The binder covers a surface of the MmyB-like transcription regulator ligand binding domain-containing protein where a leucine-rich helix lies beside several strands, offering hydrophobic side chains, exposed backbone and scattered charges.

Target sequence: MFSCRRLVQQRPRGADKLAATASPSLAGLLADLSPLPAMLMNHRYDILVWNSEMARLLLDFDTLAPSQRNAMWLCLLHPEMRERYVDRERVVREGIAHLRTAWAAHPEDRALTDLIAECATSDEEFARLWAERDVKVNGRGRKVMRHPGVGVIAVRFETLTPLQDPDHLLVIYRAADDQSQSALDELCAR

Starting minibinder, 66 residues: MTLIEKQIEKVEELYKKTPSPELEAYIFILKVLKKKGSKEEQTIDIEYGLKDGNKELIKILDELMQ

The two are predicted to dock like this:
Amino acid sequence: MFSCRRLVQQRPRGADKLAATASPSLAGLLADLSPLPAMLMNHRYDILVWNSEMARLLLDFDTLAPSQRNAMWLCLLHPEMRERYVDRERVVREGIAHLRTAWAAHPEDRALTDLIAECATSDEEFARLWAERDVKVNGRGRKVMRHPGVGVIAVRFETLTPLQDPDHLLVIYRAADDQSQSALDELCAR
Amino acid sequence: MTLIEKQIEKVEELYKKTPSPELEAYIFILKVLKKKGSKEEQTIDIEYGLKDGNKELIKILDELMQ
């Protein structure tokens, strides 16, 4: 169990870092999307790159072990993030539908299979919903979160696909209403 | 006219013919990137991630690519 914390702060970098992160052009794009919270994920929902607004909205991903930088794992198993979503069942259903599509496209991806198995053995709701075989995936939708600092935030998510890396997901959040926009402004003003 | 400006103009023309929340969001995102001064090759390489793809949008992006 990763109970030891590592406090590492990492700034977004320019185009020069290729080995450990997404394409340098995509990292620059995420920074340019400020003040919109944005992140890049692979087909397994591993979180590869994020801007500061997304870290403020969700959590500082630099504090996580690499195996824990996964959106499905965070939603199900991270002690703080598992309580973050008001509409958790819908969020999990949507994630399962995506993972099924990813699994159909990548049947030999052992990291994906291991993730699914870990989620299914560790969370009974995931196991039950996985068995329902829902495969409808939407690139946009709505989420309602409880944020410890600013309270309830309703966001709409938009998902773009880089043409150079078509298995990646560029996820961007917009406030769903004026109250949520004010909450995001307050949260990101720091 | 810059390339991202051409991209926005073409997508706005498509939106007028076939309005959709997906195209509205894409235009909004492109305008954020334009205001920031993002590199044009970055913005052209990004397709809105519809499940079955927007074929008209893909055609527009293909025509804008070098």

At the start, binder helix 2 lays F28, I29, V32 and L33 against a patch formed by target L29, L33, L36 and I172, while helix 3 and a short strand pair with the backbone of target T159 to L163. All structures and outcomes here come from prediction, not measurement. Each mutant is compared with the baseline, the best design so far. Substitutions are always in the binder, and target residues are marked as such.

Problem: Would A25->Q + E47->V help or hurt the interaction with the target?

Solution: Hurt, and badly, the prediction says. In the baseline, A25 rests against target E158, and E47 shares a backbone hydrogen bond with target T161. The mutant cannot be placed reliably. Glutamine may crowd alanine's space, but neither substitution is tested alone.

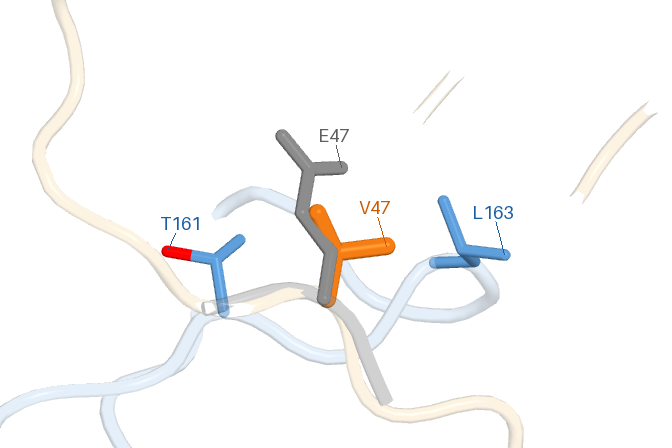
E47->V near target T161 and L163, with the old side chain gray, the new one orange and target residues blue. Throughout, dashed lines are the polar contacts of just the one model drawn; only those that persist from model to model count as bonds in the text.

Problem: Is D45->Y + K51->E bad news for binding?

Solution: Yes, predicted binding is far worse. D45 pairs with the backbone of target L163, and loop residue K51 lies against target V137 and N138. With no dependable pose, the added ring cannot be judged apart from the charge reversal.

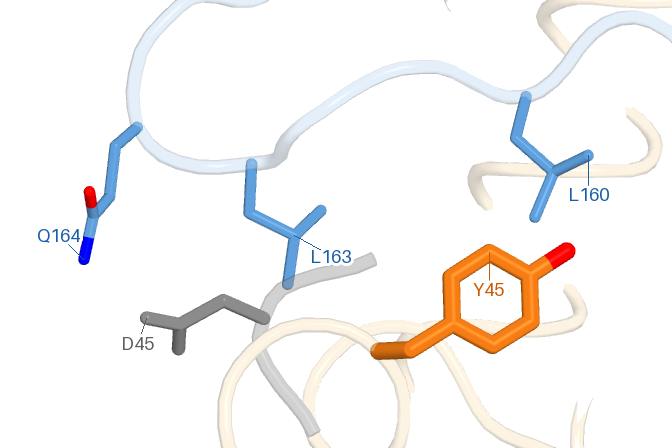
D45->Y, laid onto the earlier pose, near target L160, L163 and Q164.

Problem: Could P21->E + I44->V strengthen binding?

Solution: Yes, it is predicted to, and this mutant becomes the baseline. Position 21 in helix 2 only grazes target R140 before and after, while position 44 in helix 3 gives up a faint contact with target L163. Hydrogen bonds from D45, E47 and Y48 disappear, although I29 now reaches target E158. The contacts do not explain the gain; replacing proline may suit the helix.

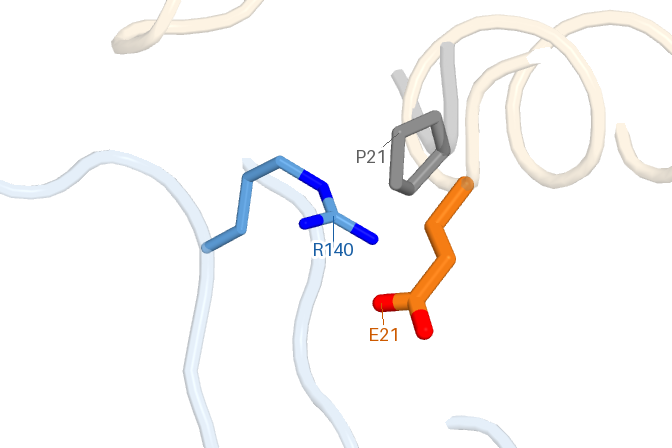
P21->E beside target R140.

Problem: Would Y48->R + D52->L help or hurt?

Solution: Hurt, by a wide computed margin. Strand residue Y48 lightly touches target T161 and L163, and loop residue D52 hydrogen-bonds to the backbone of target G139. Leucine's side chain cannot make that bond, which may contribute, but the mutant's placement is uncertain.

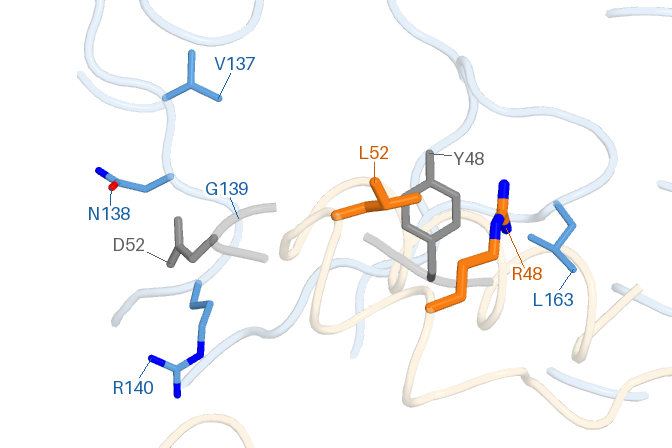
Y48->R + D52->L, laid onto the earlier pose, near target V137 to R140 and L163.

Problem: Does E24->R + V32->I spell trouble for binding?

Solution: Yes, a steep drop is predicted. In helix 2, E24 forms a salt bridge with target R174, and V32 meets target L33. No trustworthy pose emerges, but arginine at 24 plausibly turns attraction into repulsion.

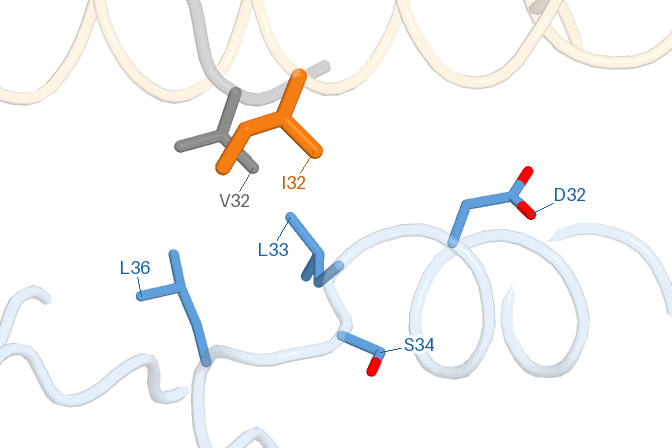
V32->I near target D32, L33, S34 and L36.

Problem: Could K36->S + L50->N boost affinity?

Solution: No, expected affinity falls sharply. K36 in helix 2 leans on target D32 and bonds to the backbone of target S34, while strand residue L50 covers target L160. Serine has less reach and asparagine is polar, so either could weaken packing, though no clear pose shows it.

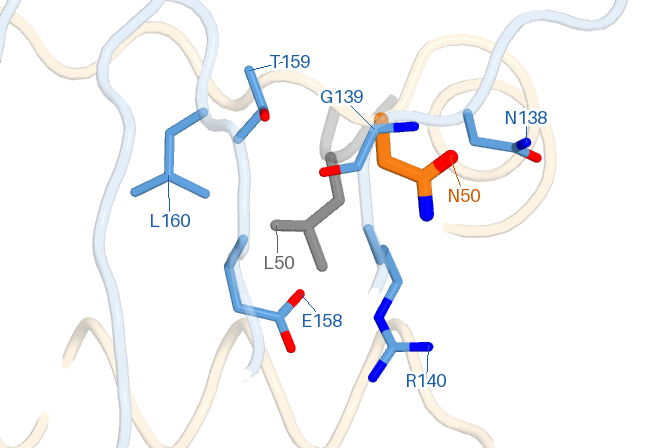
L50->N, laid onto the earlier pose, near target R140, E158, T159 and L160.

Problem: Would E22->I + E40->K help or hurt the interaction?

Solution: Hurt, severely, as modelled. E22 in helix 2 sits against target R140, whereas E40 in helix 3 has no lasting partner. Removing an acid beside arginine may be costly, but the mutant gives no reliable pose to check.

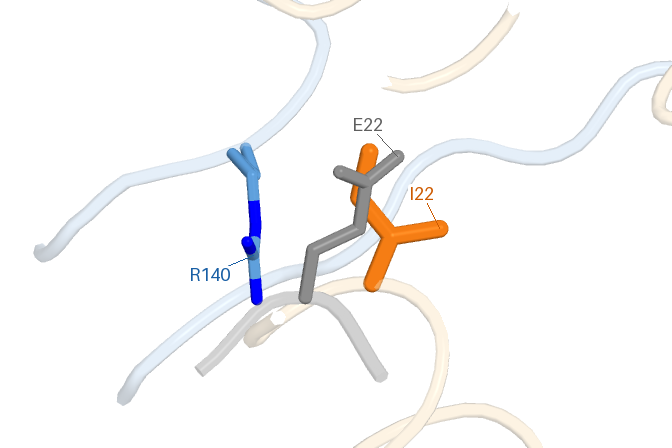
E22->I beside target R140.

Problem: Is D45->F + D62->K bad news for binding?

Solution: No, it is very good news in the prediction, and both substitutions enter the baseline. D45 in helix 3 only skims target L163 and Q164, whereas F45 nestles against target L29, L160 and L170. Position 62 in helix 4 goes from no stable contact to brushing target L163. Elsewhere, E21 gains a salt bridge with target R142, and E40 a hydrogen bond with target S25. Burying a ring among leucines probably drives the gain, although this pair cannot prove it.

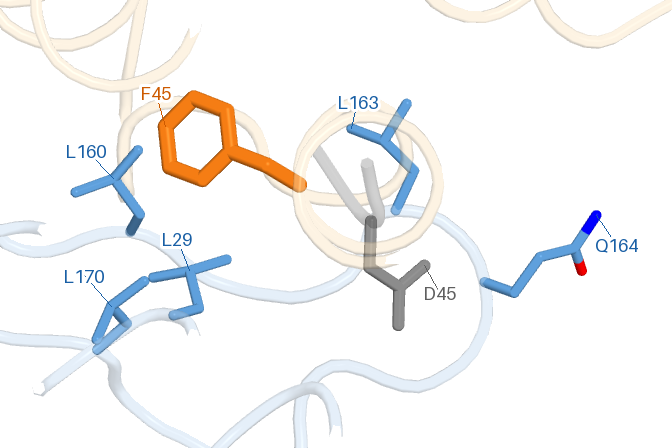
D45->F among target L29, L160, L163, Q164 and L170.

Problem: Could E21->D + K36->H tighten binding?

Solution: No, computed binding is much weaker. Both new side chains are shorter, so position 21 may fall short of target R142, and position 36 of target D32 and S34. Without a credible pose, the cause stays open.

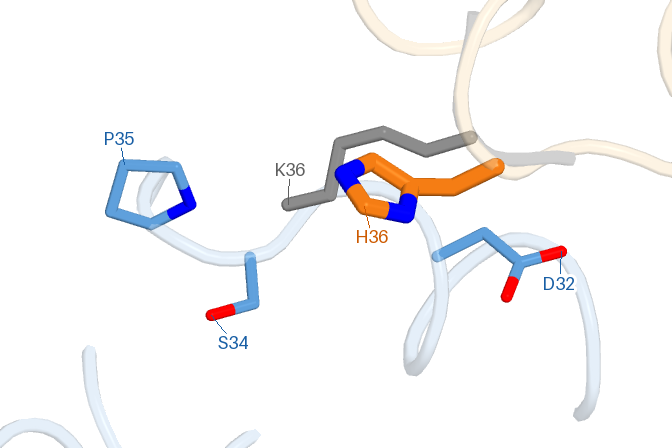
K36->H near target D32, S34 and P35.

Problem: Would A25->I + K36->R + E40->H help or hurt?

Solution: Hurt, with a large predicted loss. A25, K36 and E40 contact target E158, D32 and S25, respectively, and the mutant has no settled placement. Enlarging A25 again accompanies a loss, which suggests limited room there without establishing it.

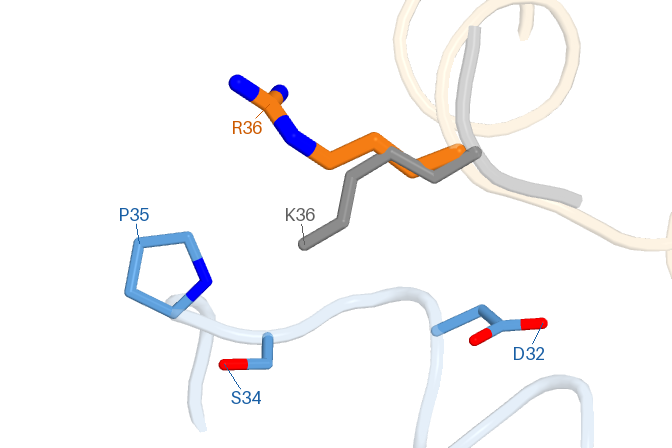
K36->R, laid onto the earlier pose, near target D32, S34 and P35.

Problem: Is Y48->R + K51->E a setback for binding?

Solution: Yes, a major one is predicted. By now Y48 lies across target L160, T161, P162 and L170, while K51 hydrogen-bonds to target H98 and pairs with the backbone of target T159. The mutant sits differently, with R48 at target V150 and Q179 and E51 holding nothing steadily. A charged arginine probably suits the largely hydrophobic site less well than tyrosine's ring.

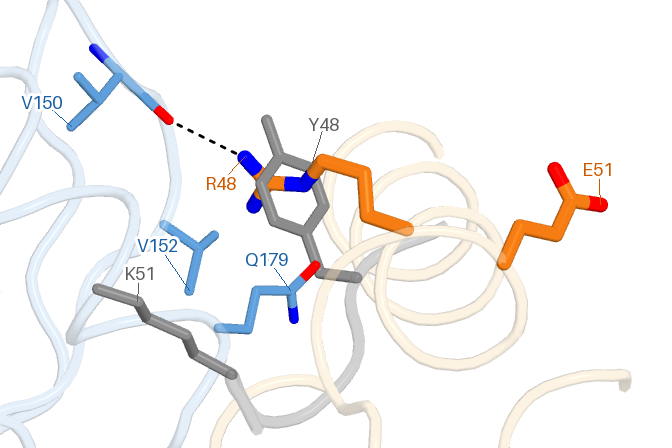
Y48->R + K51->E, with the old binder laid onto the new pose, near target V150, V152 and Q179.

Problem: Could F45->Q + L61->I raise affinity?

Solution: No, modelled affinity drops steeply. The binder shifts, and Q45 meets target T161 instead of the leucines that surround F45. In helix 4, I61 keeps only a trace of the packing between L61 and target L163. This fits a need for hydrophobic bulk at 45, though position 61 may share the blame.

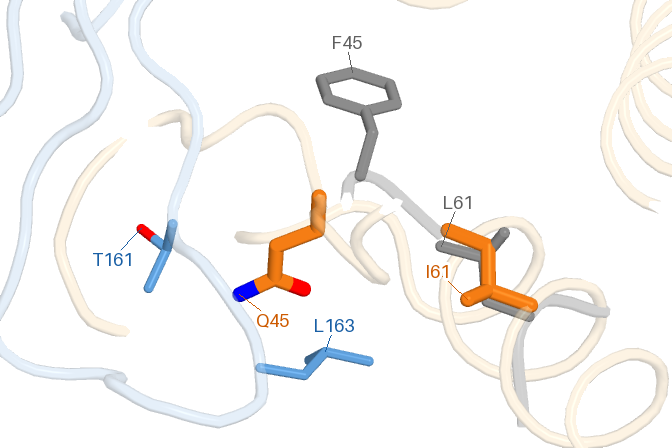
F45->Q + L61->I, with the old binder laid onto the new pose, near target T161 and L163.

Problem: Would S38->N + K51->E help or hurt?

Solution: Hurt, heavily, by the prediction. Loop position 38 loses a glancing contact with target D32, and position 51 lets go of target H98, T159 and T161. The binder shifts, breaking the salt bridges of E21 and E24. K51->E is the likelier cause, since it gives up more.

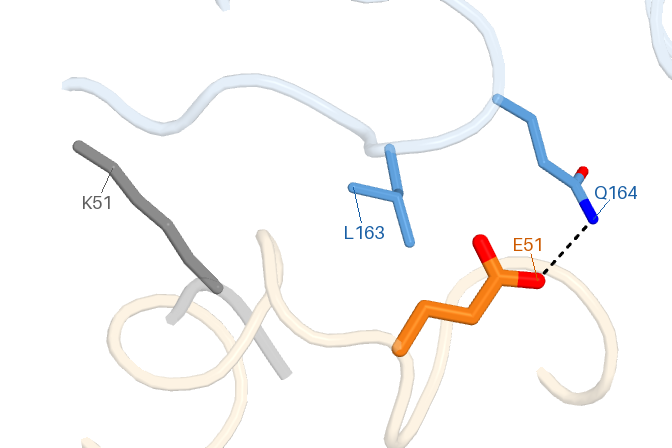
K51->E, with the old binder laid onto the new pose, near target L163 and Q164.

Problem: Could L33->F + E41->S + K51->E boost binding?

Solution: No, binding is expected to be far weaker. Binder L33 rests on target L29 and L33, E41 in helix 3 on target G28 and L29, and K51 on target T159 and T161. No convincing pose results. Phenylalanine may be too bulky, but K51->E recurs in poor mutants, making its companions hard to judge.

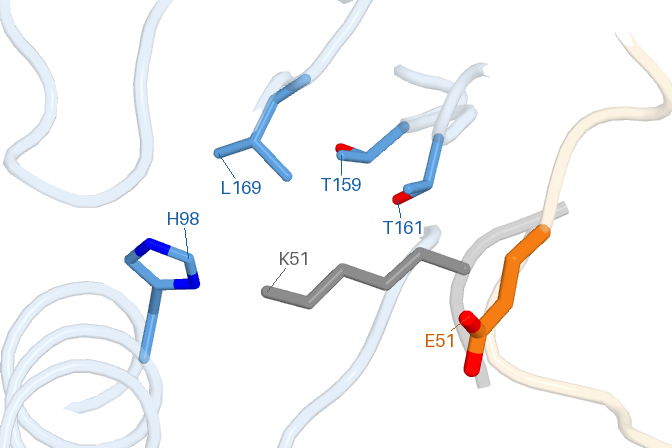
K51->E near target H98, T159, T161 and L169.

Problem: Is E40->G + Y48->R + L50->F bad news for the interaction?

Solution: Yes, the computed loss is large. G40 drops the hydrogen bond to target S25, and F50 lacks the light contact L50 has with target E158 to L160. The binder again adopts another pose, with R48 bonding to the backbone of target V150 and V152. That repetition casts suspicion on Y48->R.

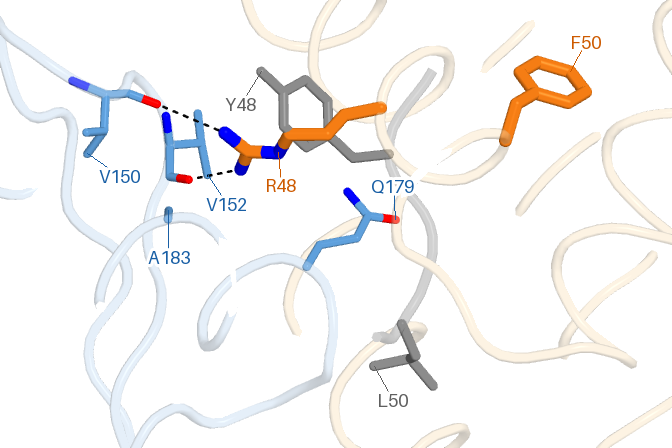
Y48->R + L50->F, with the old binder laid onto the new pose, near target V150, V152, Q179 and A183.

Problem: Would E40->D + E41->S + V44->S help or hurt?

Solution: Help, the prediction says, and these helix 3 substitutions join the baseline. E41 holds a negative charge close to target D32, whereas S41 hydrogen-bonds to that aspartate and to the backbone of target G28 and L29. D40 leaves target S25, and position 44 remains marginal. Elsewhere, S38 gains a backbone hydrogen bond to target D32, and E21 switches from target R142 to R140. Relief of repulsion at 41 is a plausible reason, though not isolated, so the earlier loss with E41->S may stem from its companions.

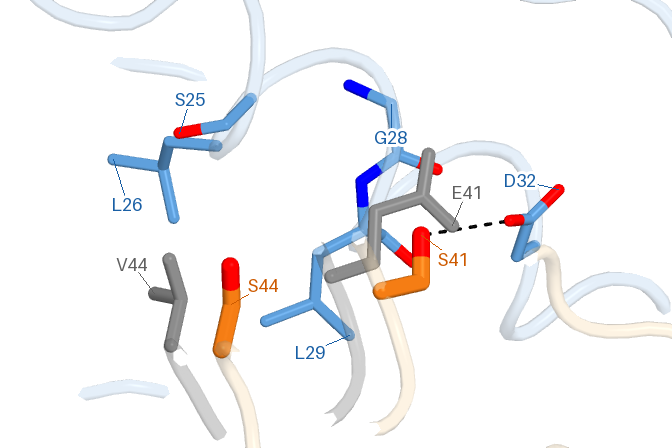
E41->S + V44->S near target S25, L26, G28, L29 and D32.

Problem: Could E21->W + E22->Y + G49->F strengthen binding?

Solution: No, predicted binding is greatly reduced. W21 trades the salt bridge with target R140 for packing, and position 22 moves from target R140 to L160. Strand residue G49 pairs with the backbone of target T161, but in the shifted mutant F49 takes over the site Y48 occupies in the baseline, and F45 loses target L160. The extra rings seem to displace good contacts.

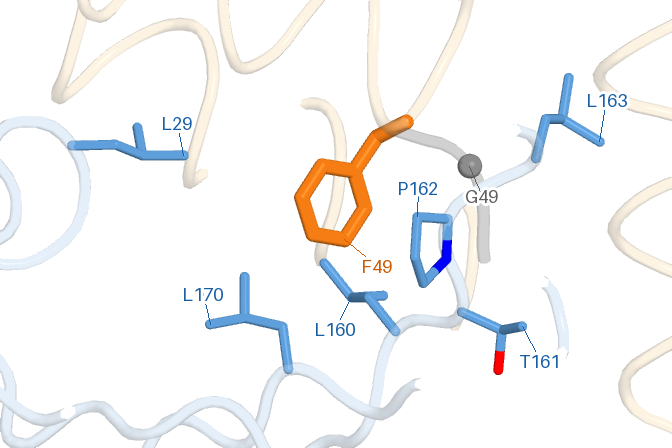
G49->F, with the old binder laid onto the new pose, near target L160, T161, P162 and L170.

The best design overall carries P21->E + E40->D + E41->S + I44->S + D45->F + D62->K and is predicted to bind far better than the start, with a confidently modelled interface.

Final sequence: MTLIEKQIEKVEELYKKTPSEELEAYIFILKVLKKKGSKDSQTSFIEYGLKDGNKELIKILKELMQ

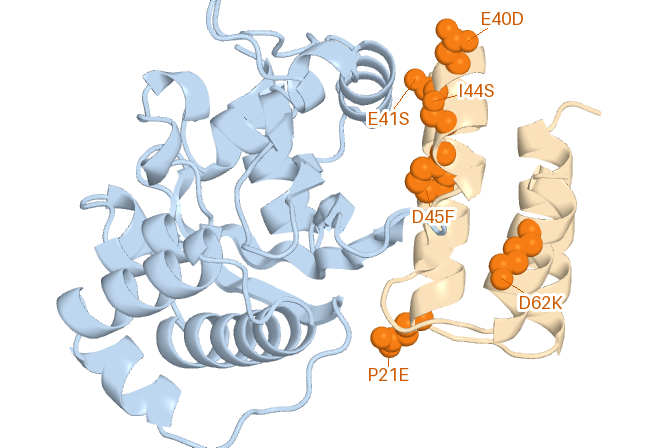
The final complex, with the target pale blue, the binder pale orange and side chains that differ from the start as orange spheres.

The predictions favor a hydrophobic center, with the rings of F45 and Y48 against target L160 and L170. Binder F28, I29, V32 and L33 cover the neighboring patch, and I58 and L61 meet target L163. Around that center, they favor backbone pairing of E47, G49 and K51 with target L163, T161 and T159, glutamates at 21, 22 and 24 facing target R140 and R174, and a small, neutral hydrogen-bond donor at 41 beside target D32.

They disfavor glutamine at 45, arginine at 48, charge reversal at 24 or 51, larger residues at 25, and added rings at 21, 22 and 49. Because every mutant combines substitutions, each of these preferences is an inference.